An aspartate, followed by a run of branched hydrophobic residues along one β-strand, marks this site on the target, a mechanosensitive ion channel MscS domain-containing protein from Paenibacillus. Every structure and binding effect here is computed rather than measured, reflecting how a structure prediction model judges the interface.

The target sequence is: MCFFFHSRLWARIKQLEVHQALLTERVDMLNARIEQLEAEVRSGIVVNPQLQQFLESKIGQYISISTSSVTVLGTVLAVGTDAVEIRETSGDIVIIPFSQISVVQ

The starting minibinder, of 82 residues, is: SEYEVTQADPNGRDELVIRFSVENGRIISAEVYRNGRKLPIELSRVSDNVLELRFPNGDILRIEYDPDTDSVIFRLRRAPLR

Co-folded model of the target and the binder:
């Protein structure tokens, strides 16, 4: 009599343990994916609101923007969500992603 | 490697998304979307690192990629009206 009851209870406990292990694994995988997505946002798209606001205050003004490869001199035409638009004296419009900017003077 | 630059006006009325991919220091593809629609652009290769995108209105967007620094700028030349 007690033998059959313990067998049934033990099987149910075992089922719960398996379910808990599966849920724990799923939570760990979701946490790892969240951390990966956060790192991608932090490293790949660093929104610098101070840079964007600074450049917005410079619309219509002549400035110098340096990237790792070039220095662009011109008048700020527009500031968008990801980039600034500079008109060079040549008439060309240069679009520089914020992530590329190292120095603004 | 895949790159995306979104330029939207502050009013949110117009959005331009430029996507391009690079392999072995070479731009291999580029696409432009305006307000979610893919634009019919003509691709013209200037070099491994410089690709020109010709818009239907005749504007030319030049993607200038530097493989040594993994950096990019865009240069827009507007089409003359005549």
């Amino acid at each position: 009599m007690c033998f059959f009851f313990h067998s049934r209870l033990w099987a149910r406990i075992k089922q719960l343990e398996v379910h808990q292990a599966l849920l724990t694994e799923r939570v760990d995988m979701l946490n790892a994916r969240i951390e990966q997505l956060e790192a991608e946002v932090r490293s790949g798209i660093v929104v610098n609101p101070q840079l964007q606001q600074f450049l917005e205050s410079k619309i219509g003004q002549y400035i110098s923007i340096s990237t790792s490869s070039v220095t662009v001199l011109g008048t700020v035409l527009a500031v968008g969500t990801d980039a600034v638009e500079i008109r060079e004296t040549s008439g060309d419009i240069v679009i520089i992603p914020f992530s590329q900017i190292s120095v603004v003077q | 490697s895949e790159y995306e630059v979104t330029q939207a006006d502050p009013n949110g009325r117009d959005e331009l998304v430029i996507r391009f991919s690079v392999e072995n220091g070479r731009i291999i593809s580029a696409e432009v979307y305006r307000n979610g629609r893919k634009l019919p652009i003509e691709l013209s290769r200037v070099s491994d690192n410089v690709l020109e995108l010709r818009f239907p209105n005749g504007d030319i967007l030049r993607i200038e990629y530097d493989p040594d620094t993994d950096s990019v700028i865009f240069r827009l030349r507007r089409a003359p009206l005549r």

The binder lays its last strand alongside the target's, with the backbones of binder Phe74 and Leu76 hydrogen-bonded to target Ile95 and Ile93. Binder Arg75 and Arg77 form salt bridges with target Glu88 and Asp92. Each variant is compared with the parent sequence, meaning the best design up to that point.

The variant with Q7L, V72L and F74V is predicted to bind much more weakly, and has no reliable pose. In the parent, binder Gln7 hydrogen-bonds to target Glu85 and the Ala83 backbone, which a leucine side chain cannot do. Valine also offers less surface than binder Phe74 for covering target Ile95 and Pro97. Either loss could matter.

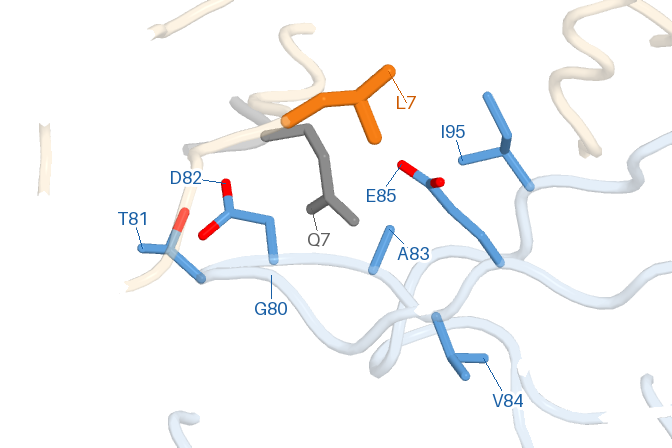
Q7L is overlaid on the parent pose near target Ala83 and Glu85, with the old side chain gray, the new one orange and target residues blue. These views use one predicted model apiece and draw its polar contacts as dashes; a bond that most other predictions lack is treated as absent in the text.

Combining L61M, T69V and S71D gives far weaker predicted binding and an uncertain placement. The hydroxyls of binder Thr69 and Ser71 suit the target's polar loop, where they hydrogen-bond to Ser68 and Ser69, and both are removed here. Binder Leu61 only grazes target Ile95.

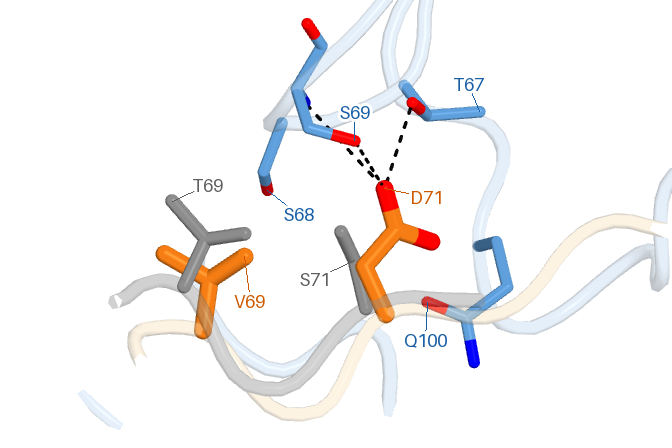
S71D and T69V are shown beside target Thr67, Ser68 and Ser69.

With A8S, D66L and L76I, the binder is expected to bind much more weakly and cannot be placed confidently. In the parent, binder Asp66 rests against target Ser69 and binder Leu76 against target Ile93. A hydrophobic side chain beside the polar loop may fit badly, though the mutations cannot be separated.

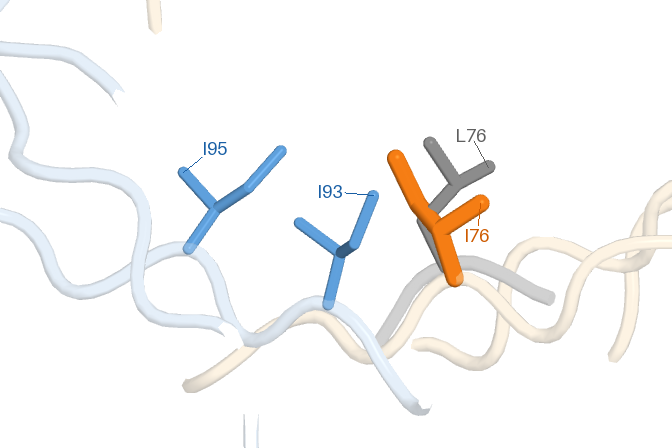
L76I is shown with target Ile93 and Ile95.

Q7L, S71N and R78L together sharply weaken predicted binding, leaving the pose unresolved. Binder Gln7 again loses its hydrogen-bonding amide, while asparagine replaces the serine that bonds to target Ser69. Binder Arg78 has only marginal contact with target Ile93, making the other two positions likelier causes.

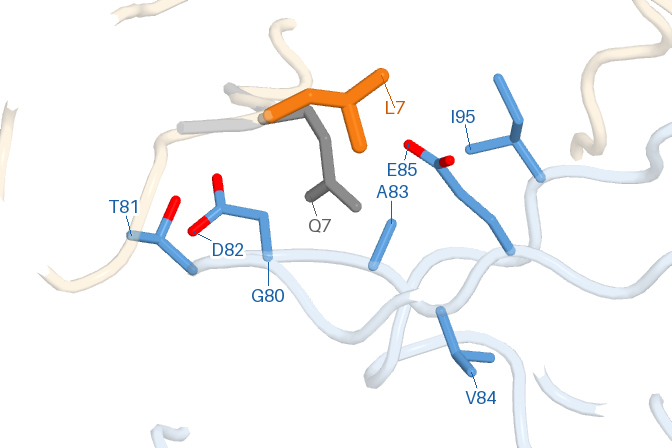
Q7L is superimposed on the parent pose among target Gly80, Ala83 and Glu85.

The pair L76S and R78K is predicted to bind far more weakly, with no dependable arrangement. Serine puts a small polar group where binder Leu76 meets the hydrophobic target Ile93, and it favors strands less. Lysine preserves the charge at binder position 78 and seems the milder change.

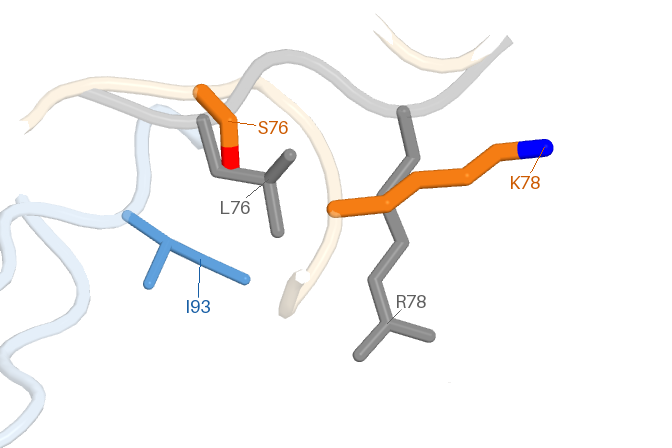
L76S and R78K appear next to target Ile93.

V5I, Q7Y and F74N lower modelled affinity greatly, and the complex becomes uncertain. Binder Val5 and Phe74 both lie against target Pro97 in the parent. Asparagine would bring polarity into that hydrophobic patch, and tyrosine may be too bulky to reproduce the hydrogen bonds of binder Gln7.

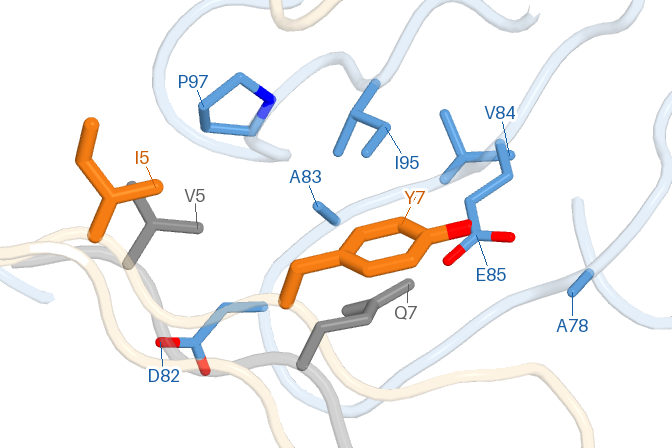
Q7Y and V5I are laid onto the parent pose near target Ala83, Glu85 and Pro97.

A variant carrying F74V, R75Y and R78I is computed to bind much more weakly and lacks a trustworthy pose. Tyrosine cannot replace the salt bridge from binder Arg75 to target Glu88, and valine shrinks the side chain covering target Ile95. Both charge pairing and packing may suffer.

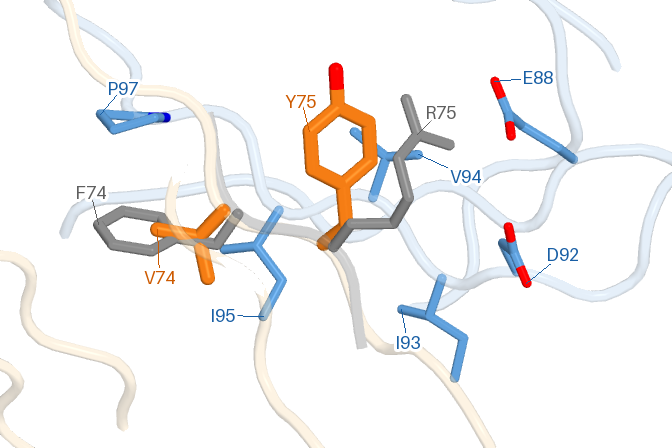
R75Y and F74V are overlaid on the parent pose beside target Glu88, Val94 and Ile95.

When A8G, T69P and L76F are combined, the design is predicted to bind much more weakly, without a settled pose. Proline removes the binder Thr69 hydroxyl beside target Ser68 and constrains the loop, while phenylalanine adds bulk where binder Leu76 meets target Ile93. Either could disturb the fit.

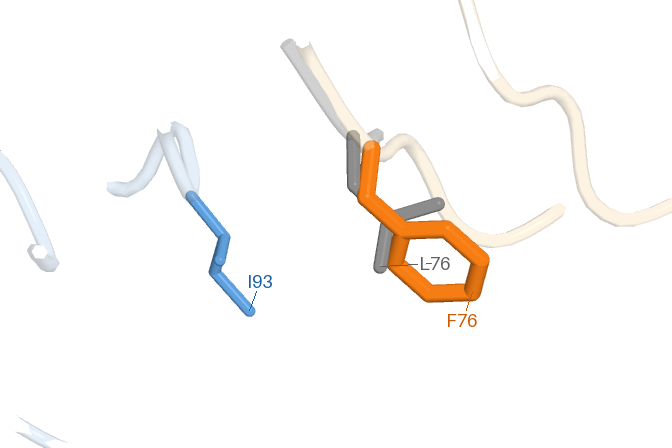
L76F is shown beside target Ile93.

With F20Y and S71E, the binder is predicted to bind more tightly, and this becomes the parent sequence. Where binder Ser71 bonds only to target Ser69, Glu71 hydrogen-bonds to target Thr67, Ser68 and Ser69, including the Ser68 backbone, and leans on target Gln100. A carboxylate suits this cluster of donors, and glutamate may reach where the earlier aspartate cannot, although that variant has other mutations too. Binder position 20 makes no lasting target contact, so S71E is the likelier contributor, but it is not tested alone. Elsewhere, binder Gln7 gains a bond to the target Asp82 backbone. The binder gives up Thr69's bond to target Ser68, Ile73's contact with target Ile96 and Phe74's with target Pro97.

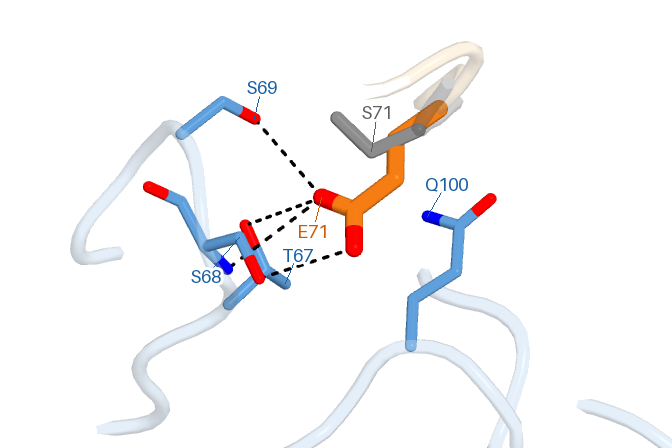
S71E is shown with target Thr67, Ser68, Ser69 and Gln100.

The T69Y and R75V variant is expected to bind far more weakly, and its position on the target is unclear. Binder Arg75 pairs with target Glu88 and lies across target Asp92 and Val94, and valine has neither its charge nor its reach. Tyrosine may also crowd target Ser68, which binder Thr69 touches.

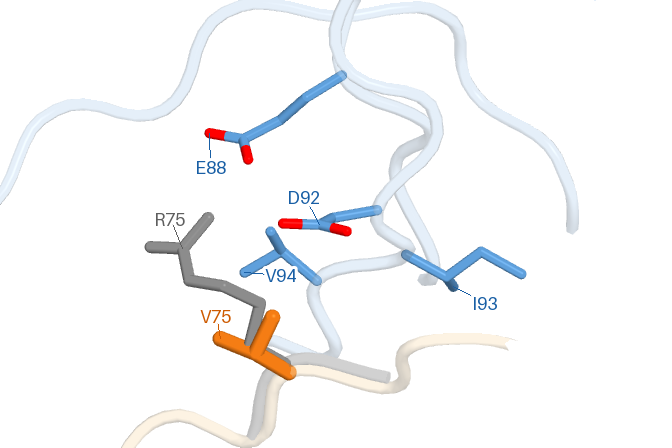
R75V is shown with target Glu88, Asp92 and Val94.

E71L, L76R and R77N make predicted binding much weaker, with no reliable complex. Together they remove the binder carboxylate at the target's polar loop, put a charge beside target Ile93 and take away the partner of target Asp92. Any of these could account for the drop.

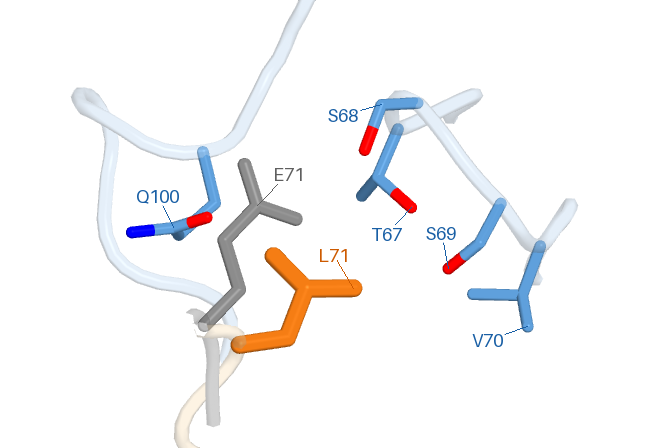
E71L appears beside target Thr67, Ser68 and Ser69.

With R13E, A30G and I60T, the design is predicted to bind more tightly, and all three mutations enter the parent sequence. None of these binder positions holds a steady contact with the target before or after, so the contacts do not explain the gain.

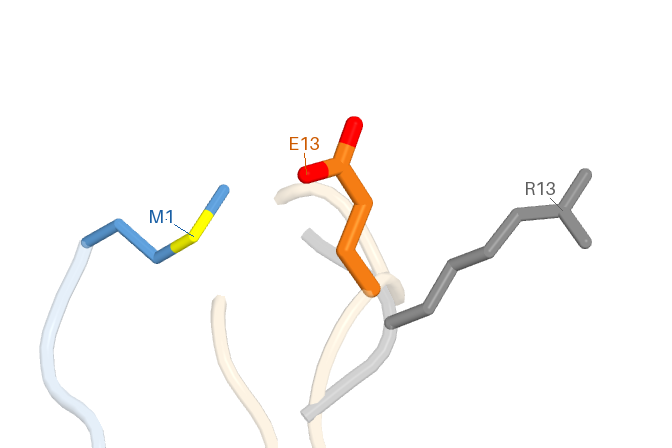
R13E is shown with target Met1, with the old binder laid onto the new pose.

The combination of D14E, R34M and L76A is modelled to bind far more weakly, and the pose shifts. Binder Ala76 keeps the backbone bond to target Ile93 but loses leucine's packing. Binder Glu71 stops resting against target Ser68, and binder Met34 brushes target Phe5.

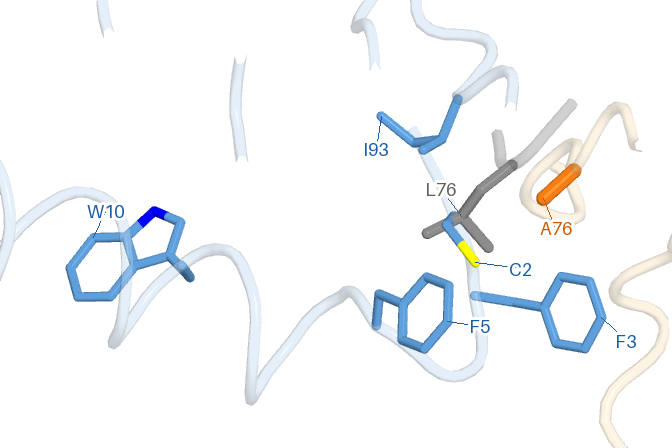
L76A is shown with target Phe5, Trp10 and Ile93.

D14N, I41F and L76V yield tighter predicted binding and are carried into the parent sequence. Like alanine, binder Val76 keeps the backbone bond to target Ile93 without the packing, so lost packing alone is unlikely to explain the previous result. Valine's preference for strands may help, yet the similar isoleucine appears in a variant predicted to be much weaker. Binder Asn14 and Phe41 have no persistent contact with the target but may contribute indirectly.

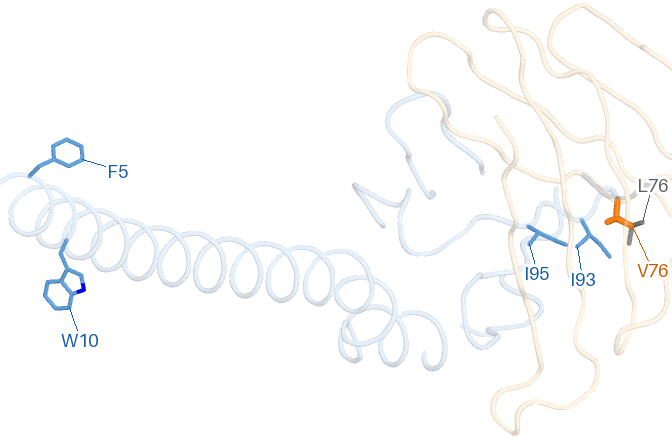
L76V is shown with target Ile93 and Ile95.

The variant with A8P, I73D and V76T is predicted to bind much more weakly and has no convincing placement. In the current parent, the binder Ala8 backbone hydrogen-bonds to target Thr81, and proline could disrupt that geometry. Aspartate also puts a charge where binder Ile73 nestles against target Val70 and Val94, probably at a high cost in desolvation.

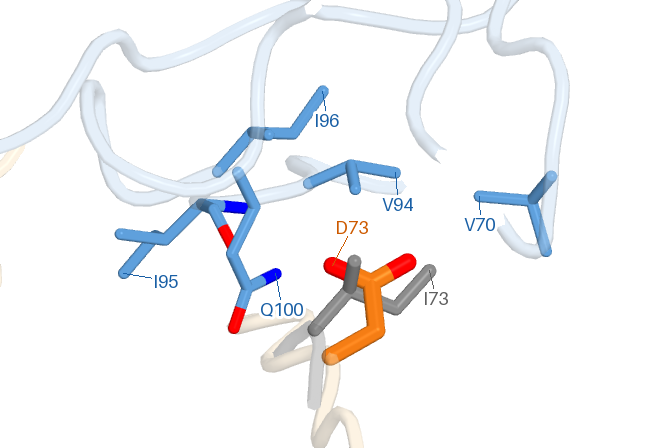
I73D is overlaid on the parent pose near target Val70, Val94 and Ile96.

With A8S and R78A, the binder is expected to bind more weakly. Binder Ser8 loses the backbone bonding to target Thr81 and only skims that loop, while binder Ala78 loses a slight touch on target Ile93. New backbone bonds from binder Thr6 to target Thr81 and Asp82, and renewed contact between binder Ile73 and target Ile96, apparently do not compensate.

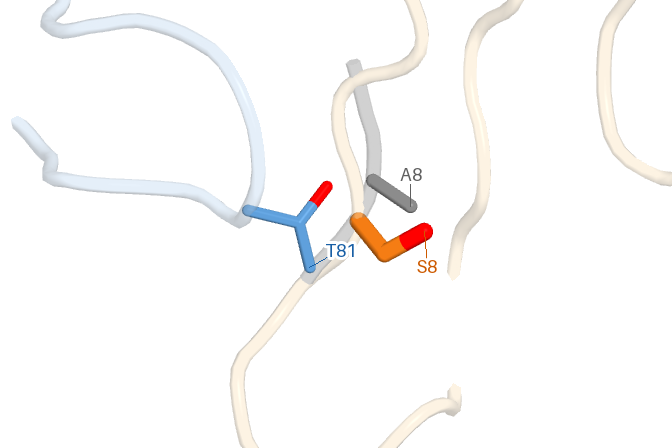
A8S is shown next to target Thr81.

P10A with R77E weakens predicted binding greatly. The salt bridge from binder Arg77 gives way to a glutamate close to target Asp92, so repulsion is a plausible cause. Binder Ala10 also loses proline's faint contact with target Val79 and Thr81, while binder Thr6 gains backbone bonds to target Thr81 and Asp82.

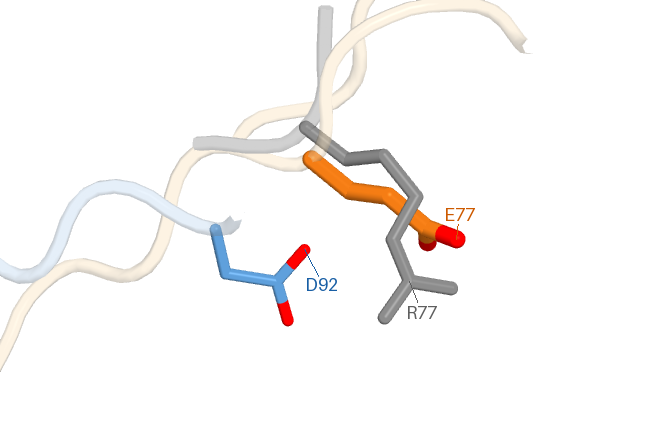
R77E is shown beside target Asp92.

The best design carries R13E, D14N, F20Y, A30G, I41F, I60T, S71E and L76V. It has a confidently modelled interface and is predicted to bind far more tightly than the start. Its sequence is: SEYEVTQADPNGENELVIRYSVENGRIISGEVYRNGRKLPFELSRVSDNVLELRFPNGDTLRIEYDPDTDEVIFRVRRAPLR

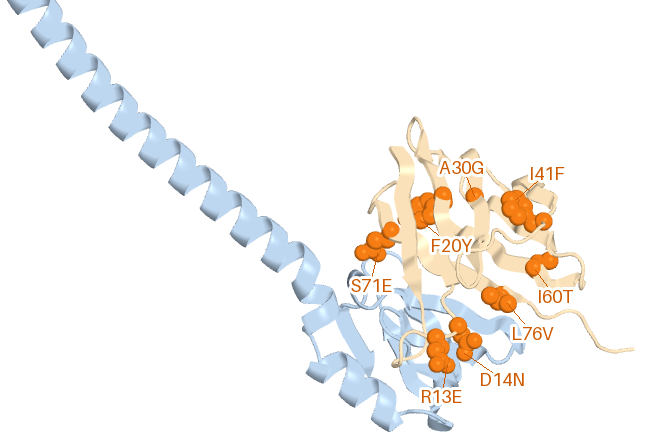
The final complex shows the target in pale blue and the binder in pale orange, with side chains that differ from the start as orange spheres.

The predictions favor a binder strand that pairs with target Ile93 and Ile95 and matches the chemistry along its length. At one end, binder Glu71 accepts hydrogen bonds from the target's Thr67 to Ser69 loop. In the middle, hydrophobic binder Ile73 and Phe74 cover target Val70, Val94 and Ile95, and valine or leucine serves at binder position 76. Binder Arg75 and Arg77 supply positive charge for target Glu88 and Asp92, while binder Gln7 and Ala8 hold the target's Thr81 to Ala83 segment.

Since the mutations come in groups, the cautions are inferences. The predictions disfavor hydrophobic replacements at binder positions 7 and 71, polar side chains at 73, 74 and 76, a smaller residue at 74, replacement of Ala8, and loss or reversal of the charges at 75 and 77.